# A nanobody against a Bacteroides cyclophilin-like domain

The surface this nanobody covers is made mostly of beta strands and their adjoining loops, with a helix at one edge. It belongs to a cyclophilin-like domain-containing protein from Bacteroides. Every structure here is computed, and every binding outcome is inferred from those structures rather than measured.

Target sequence: MAEKQDIPMNQFQIVTDADYVYVEKGNSQGKITAEDLMEQMGLFRKTFTIPAGGQFELPFDSGLITVQNYSQNHDKSVAILYANGRGNVIVSAGTISFFSDVEDKICVINTGDKTKYIIKNRTAKDRAVKVTFIQ

Starting nanobody: QVQLVESGGGLVQPGGSLRLSCVASGFTSSDYQMNWFRQAPGKEREFVAGVIWEDNYPYYADSVKGRFTVSRDDAKNTVYLQMNSLKPEDTGVYYCKRLVIITAEDLWGQGTQVTVSS

A model of the two together, with the target as the first chain:
Amino acid sequence: MAEKQDIPMNQFQIVTDADYVYVEKGNSQGKITAEDLMEQMGLFRKTFTIPAGGQFELPFDSGLITVQNYSQNHDKSVAILYANGRGNVIVSAGTISFFSDVEDKICVINTGDKTKYIIKNRTAKDRAVKVTFIQ
Amino acid sequence: QVQLVESGGGLVQPGGSLRLSCVASGFTSSDYQMNWFRQAPGKEREFVAGVIWEDNYPYYADSVKGRFTVSRDDAKNTVYLQMNSLKPEDTGVYYCKRLVIITAEDLWGQGTQVTVSS
Repeated sequence: MAEKQDIPMNQFQIVTDADYVYVEKGNSQGKITAEDLMEQMGLFRKTFTIPAGGQFELPFDSGLITVQNYSQNHDKSVAILYANGRGNVIVSAGTISFFSDVEDKICVINTGDKTKYIIKNRTAKDRAVKVTFIQ
Repeated sequence: QVQLVESGGGLVQPGGSLRLSCVASGFTSSDYQMNWFRQAPGKEREFVAGVIWEDNYPYYADSVKGRFTVSRDDAKNTVYLQMNSLKPEDTGVYYCKRLVIITAEDLWGQGTQVTVSS
């Protein structure tokens, strides 16, 4: 008597959001958070507030970054970051500094060769930002 | 009504450890960040560490990275600050702060004194 049977994948519901993604590798089965899967694909997207004088570590030491400063005119900037703390600013914004720690700005800097970049709030107020990163 | 209550401060020798707690009550949203700030006498409040509640994503000031660990217990609505390898420079009143993402609305606790001294 077959009391229970696995549900075939073609009977799974198609969804538009999930906490986890099912994965298989060889004979192993598991799950990964949507955020961890994105990071393994070299993607990062997060909206958060950086406290005055605070900073966040970004998960990569190089790549393409966009930064939008919701708190200050929704300024948006784009840059290419190299692993050595240098790079190219593609779209500049007056409230955002790349590669230099500048007073009264949101700063994206690398403090050591091949270390991860940080985003630092050198302003006197909490600043809400959106960061998108492609490695 | 949202309230924040800090505890766990005290006197400790250099190199010692303390664990601070901040118990939050009266809110049901997870769209916020919980931060620790400190204020030494005669100085401005400075950011120490925090966590994005929904993701349990921690972040730290450079001066404490590697020595302090922030964590949360969702069931108890509590954020912790584990402070190791304490230095006299860590002396101050430690405040817990809730910060609503995007609007930057904040709520402060009353503070707990940490003193690192021989």

Residues are numbered sequentially along each chain, not by an antibody scheme. Each trial changes the best design so far and is compared with it.

## The binding loops and the target's Thr49 strand

Trial 1. Does changing the binder's Glu54 to Ser in CDR2 and Leu99 to Ile in CDR3 leave binding unchanged?

Prediction: No, binding goes up greatly. The starting nanobody has no reliable bound position, but this variant finds one, with Ile99 against the target's Thr49 and Ser54 making no lasting contact. Better packing or the removal of a negative charge could be responsible. Both replacements are carried forward.

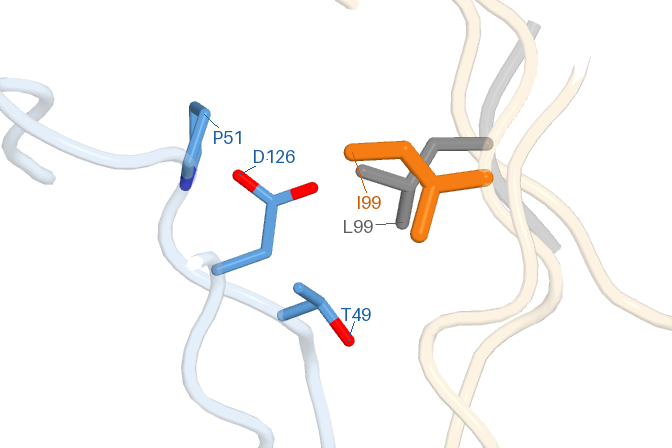
Leu99 to Ile, with the old side chain gray, the new one orange, and target Thr49, Pro51 and Asp126 blue. The close-ups each come from a single predicted structure, whose polar contacts are dashed; the text counts only contacts that most of the models share.

Trial 2. In what direction, if any, would Gln33 to His in CDR1 and Asp106 to Lys in CDR3 move binding?

Prediction: Sharply downward. The binder's Gln33 rests on the target's Thr49 and hydrogen-bonds to its backbone, which a rigid histidine ring may not manage. Lys106 removes a negative charge near the target's Asp126, which looks helpful, yet the variant has no dependable placement. The two effects cannot be separated.

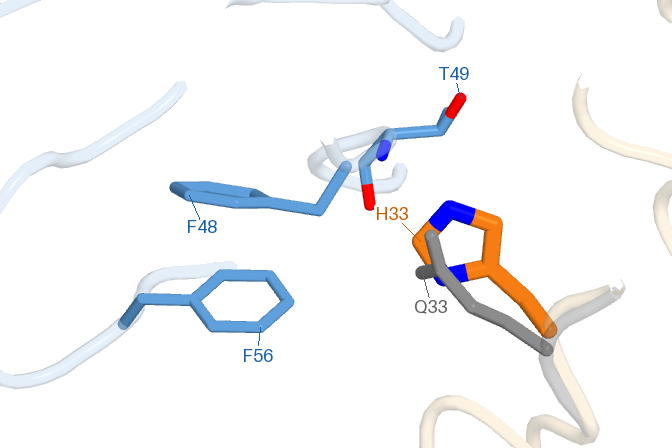
Gln33 to His, overlaid on the earlier pose, with target Phe48, Thr49 and Phe56.

Trial 3. What does Asn35 to Phe in CDR1 do to binding?

Prediction: It weakens binding severely. The binder's Asn35 only grazes the target's Pro51. An aromatic ring could in principle stack on proline, but no convincing complex forms, suggesting too little room.

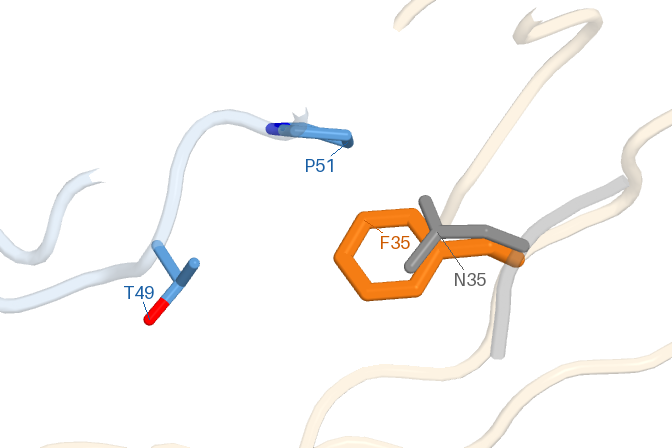
Asn35 to Phe, with target Thr49 and Pro51.

## CDR3 and neighbouring CDR1

Trial 4. Does changing Ile101 to Asn and Ile102 to Gln in CDR3 leave binding unchanged?

Prediction: No, binding goes down. The binder's Ile101 lies against the target's Thr47, and Ile102 against its Tyr70. Asn101 holds no steady contact, while Gln102 merely brushes the target's Thr47, Thr49 and Ala128. Polar amides probably replace this nonpolar packing poorly.

Elsewhere, binder Phe37 leaves target Pro51. A new salt bridge from binder Asp62 to target Lys120 does not compensate, nor does binder Asp106 moving away from target Asp126.

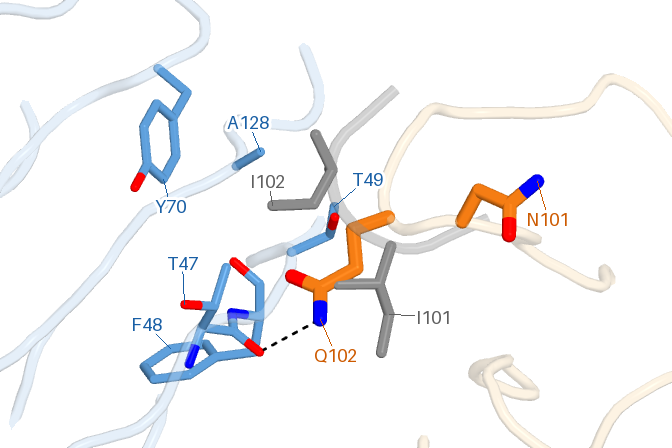
Ile101 to Asn and Ile102 to Gln, with target Thr47, Thr49, Tyr70 and Ala128.

Trial 5. Which way, if at all, would Lys97 to Arg and Ile101 to Leu, both in CDR3, move binding?

Prediction: Downward. Arg97 keeps the lysine's salt bridge to the target's Asp126, while Leu101 trades the target's Thr47 for Phe48. The distant changes of trial 4 recur, and binder Ile99 also loses target Thr49. Even these conservative replacements seem to shift how the nanobody sits.

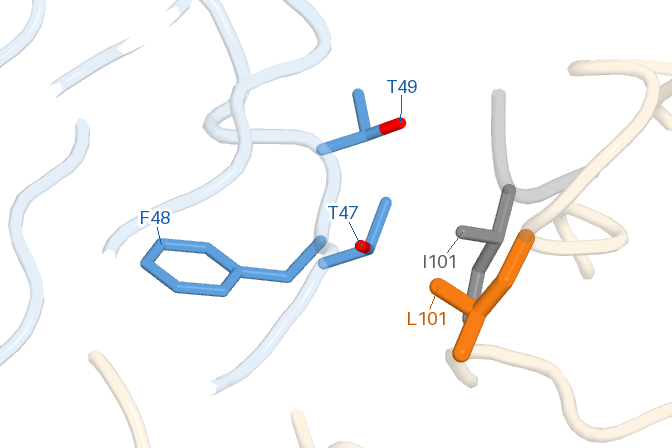
Ile101 to Leu, with target Thr47, Phe48 and Thr49.

Trial 6. What do Lys97 to Leu and Val100 to Thr in CDR3 do to binding?

Prediction: They weaken it greatly, leaving no reliable bound arrangement. Leucine cannot form the salt bridge to the target's Asp126, and threonine adds polarity where the binder's Val100 lightly touches the target's Thr49. The lost charge pair is a plausible cause, but it is not tested alone.

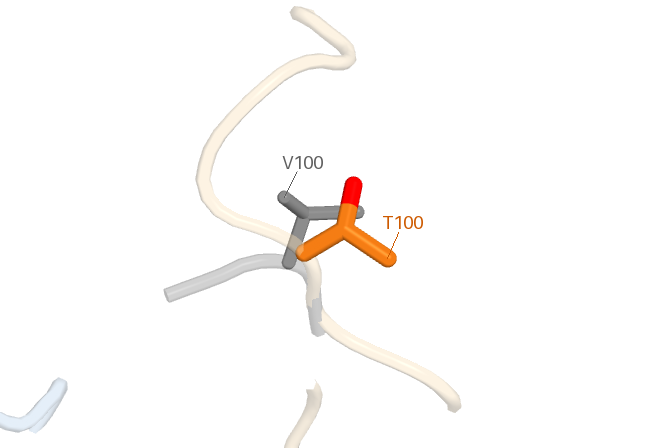
Val100 to Thr, overlaid on the earlier pose, with no target residue close enough to draw.

Trial 7. Does Asn35 to Tyr in CDR1 leave binding unchanged?

Prediction: No, binding falls steeply. Like phenylalanine, tyrosine turns a glancing contact with the target's Pro51 into an uncertain placement. Its hydroxyl brings no rescue, so bulk is the likely shared problem.

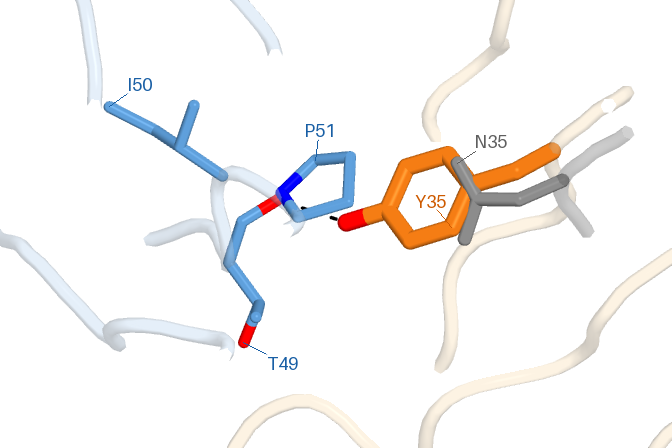
Asn35 to Tyr, with target Thr49, Ile50 and Pro51.

Trial 8. In what direction, if any, would Gln33 to Asp in CDR1 and Ile101 to Val in CDR3 move binding?

Prediction: Far downward, with no settled position on the target. Aspartate is shorter than glutamine and has no side-chain amide to donate a hydrogen bond to the target's Thr49 backbone. Valine trims the side chain that meets the target's Thr47. This trial alone cannot apportion the loss.

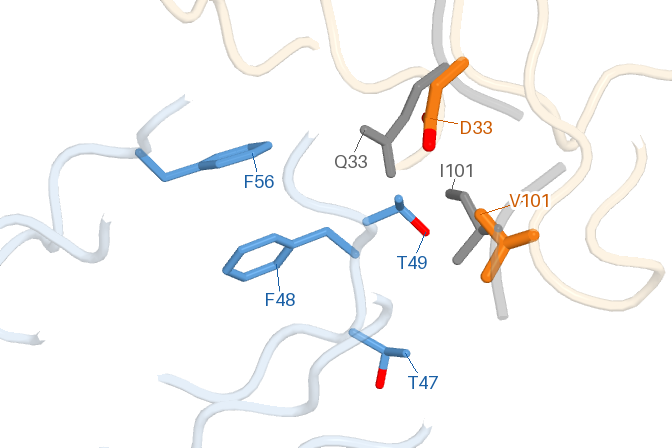
Gln33 to Asp and Ile101 to Val, overlaid on the earlier pose, with target Thr47, Phe48 and Thr49.

## CDR2 and CDR3 along the target's strands

Trial 9. What does Tyr57 to Glu in CDR2 do to binding?

Prediction: It weakens binding drastically. The binder's Tyr57 lies against the target's Lys46 and Phe56 and hydrogen-bonds to the backbone of the target's Glu57. With glutamate, no credible complex emerges, probably because the ring's packing is lost and a negative charge arrives near an acidic residue.

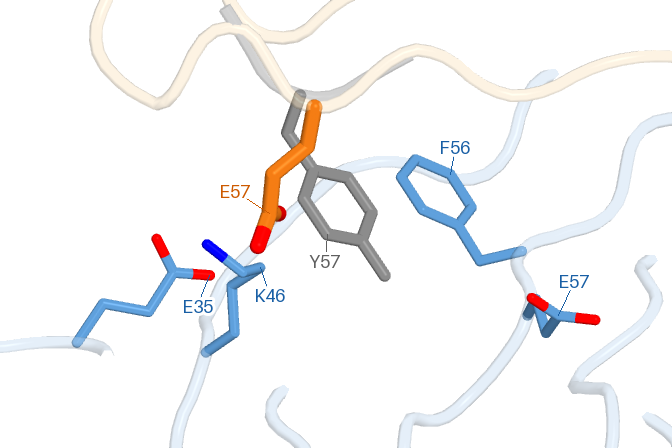
Binder Tyr57 to Glu, overlaid on the earlier pose, with target Glu35, Lys46, Phe56 and Glu57.

Trial 10. Does Ile101 to Val alone, in CDR3, leave binding unchanged?

Prediction: No, binding goes up. Val101 keeps the contact with the target's Thr47, adds Phe48, and forms a backbone hydrogen bond to Thr49. Valine retains the branching near the backbone that leucine and asparagine lack, and its smaller size may let the loop sit closer. It is carried forward, and its result points to Asp33 as the trouble in trial 8.

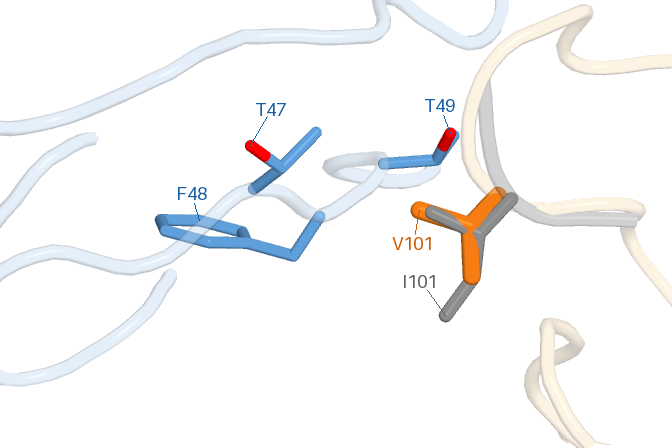
Ile101 to Val, with target Thr47, Phe48 and Thr49.

Trial 11. Which way, if at all, would Tyr59 to Asp in CDR2 and Asp106 to Thr in CDR3 move binding?

Prediction: Steeply downward, and the placement becomes unreliable. The binder's Tyr59 covers the target's Pro51 and Phe56, a nonpolar patch poorly suited to a small, charged aspartate. That loss may outweigh any relief from removing the charge near the target's Asp126, though neither replacement is isolated.

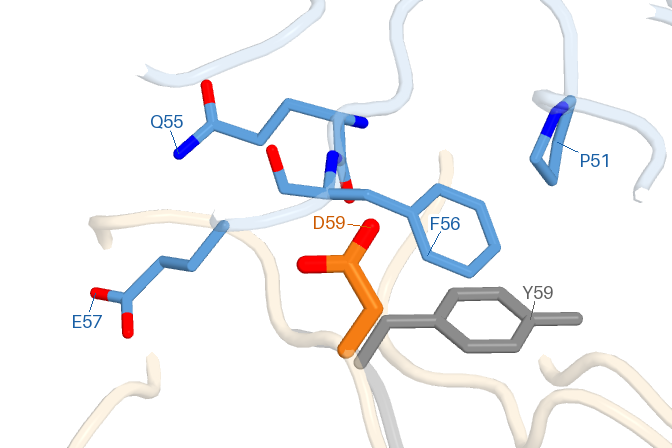
Tyr59 to Asp, overlaid on the earlier pose, with target Pro51, Gln55, Phe56 and Glu57.

Trial 12. What does Ala104 to Ile in CDR3 do to binding?

Prediction: It weakens binding. The binder's Ala104 skims the target's Thr49 and Asp126, whereas the larger isoleucine makes no lasting contact. The contacts do not reveal why.

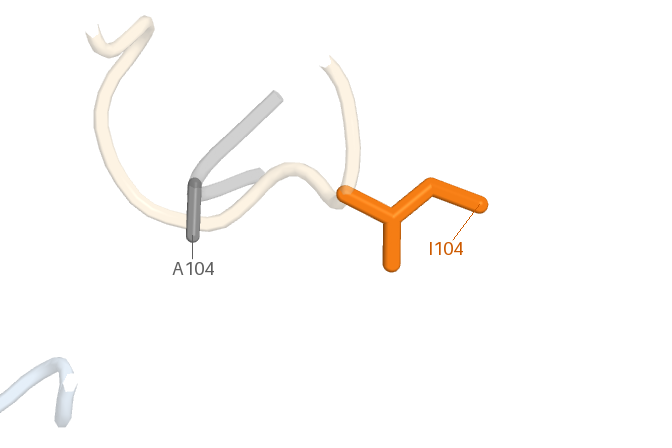
Ala104 to Ile, with the old binder overlaid on the new pose and no target residue close enough to draw.

## Around the target's Thr49, Asp126 and Phe56

Trial 13. Does Gln33 to Met in CDR1 leave binding unchanged?

Prediction: No, binding drops heavily, and no trustworthy complex remains. Methionine has roughly glutamine's reach but lacks its amide. This suggests that the hydrogen bond to the target's Thr49 backbone matters beyond simply filling the space.

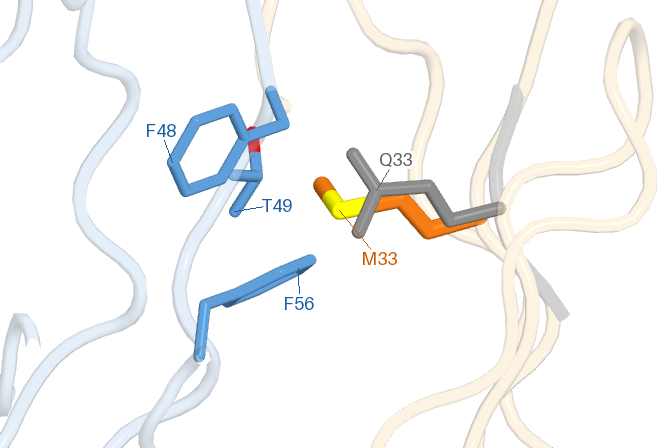
Gln33 to Met, overlaid on the earlier pose, with target Phe48, Thr49 and Phe56.

Trial 14. In what direction, if any, would Ala104 to Ile together with Asp106 to Ser, both in CDR3, move binding?

Prediction: Upward. Ile104 now rests against the target's Asp126, and Ser106 makes no steady contact where aspartate brought a like charge close. Since Ile104 alone does worse, serine makes the difference, perhaps by easing repulsion so the loop can approach. Serine is not tried alone, so isoleucine's share is unknown. Both are carried forward.

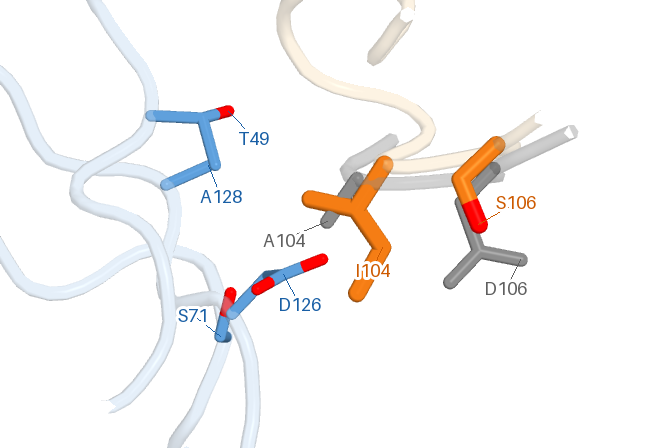
Ala104 to Ile and Asp106 to Ser, with target Thr49, Ser71, Asp126 and Ala128.

Trial 15. What do Gln33 to Tyr in CDR1 and Tyr59 to Phe in CDR2 do to binding?

Prediction: They weaken it sharply, leaving the placement uncertain. Phe59 keeps a ring for the target's Pro51 and Phe56, while Tyr33 puts a bulky group where the amide bonds to the target's Thr49. Earlier trials make position 33 the likelier cause, without clearing Phe59.

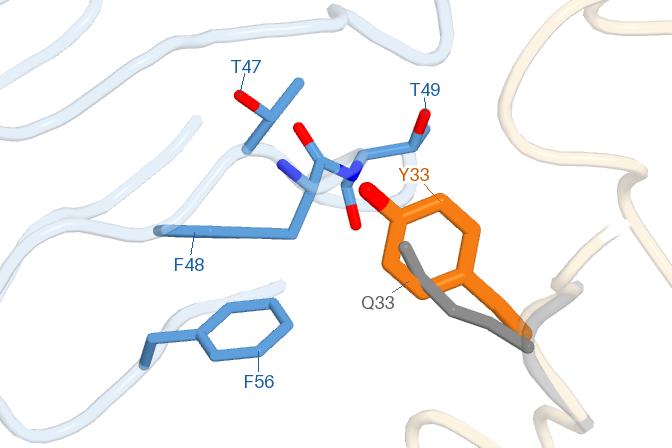
Gln33 to Tyr, overlaid on the earlier pose, with target Thr47, Phe48, Thr49 and Phe56.

Trial 16. Does Tyr59 to Trp in CDR2 leave binding unchanged?

Prediction: No, binding goes down. Trp59 keeps the target's Phe56 but trades Pro51 for Phe48, and the larger ring appears to displace its neighbours. Binder Phe47 loses target Gly54, binder Ile52 loses target Phe56, and binder Tyr57 loses its hydrogen bond to target Glu57. New contacts from binder Tyr57 to target Glu35 and binder Ile104 to target Arg127 do not make up for this.

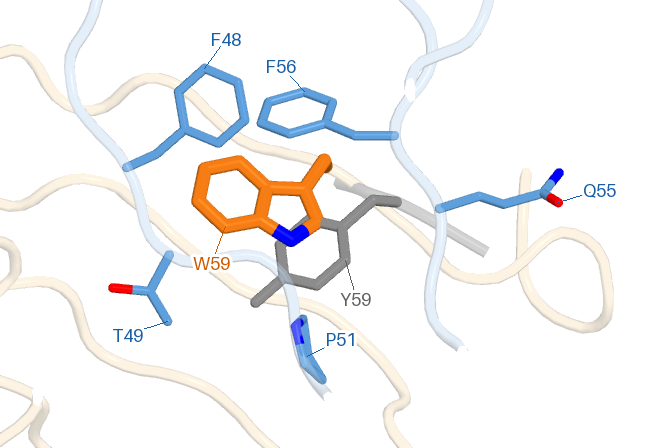
Tyr59 to Trp, with target Phe48, Pro51 and Phe56.

## The whole interface

The best design overall comes from trial 14 and carries Glu54 to Ser, Leu99 to Ile, Ile101 to Val, Ala104 to Ile and Asp106 to Ser. It has a well-defined modelled interface and is predicted to bind far better than the start.

Final sequence: QVQLVESGGGLVQPGGSLRLSCVASGFTSSDYQMNWFRQAPGKEREFVAGVIWSDNYPYYADSVKGRFTVSRDDAKNTVYLQMNSLKPEDTGVYYCKRIVVITIESLWGQGTQVTVSS

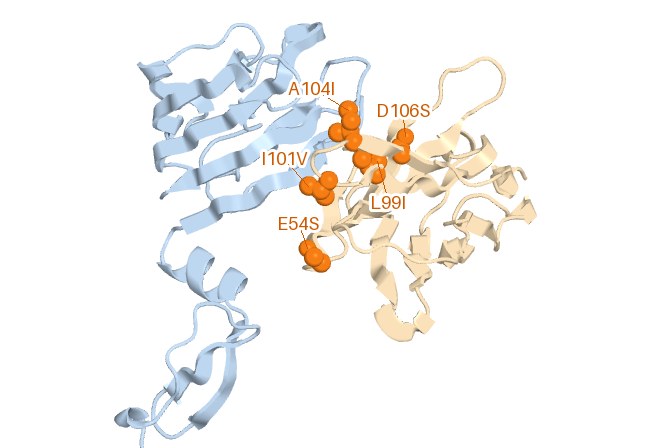
The final complex, with the target pale blue, the binder pale orange and side chains that differ from the start as orange spheres.

On the target's Thr47 to Pro51 stretch, the predictions favor glutamine at binder position 33 for its hydrogen bond, with compact, branched Ile99 and Val101 alongside. The binder's Ile102 covers the target's Tyr70. Around the target's Phe56 and Pro51, they favor tyrosines at binder positions 57 and 59, supported by the untested Phe37, Phe47 and Ile52.

Near the target's Asp126, they favor a positive residue at binder position 97, with Ile104 accompanied by a neutral Ser106. Modelled salt bridges from binder Asp55 to target Lys46 and binder Lys65 to target Glu57 also remain untested.

The predictions argue against giving up Gln33, placing aromatic rings at binder position 35, putting acids at 57 or 59, enlarging 59 to tryptophan, or making 101 and 102 polar together.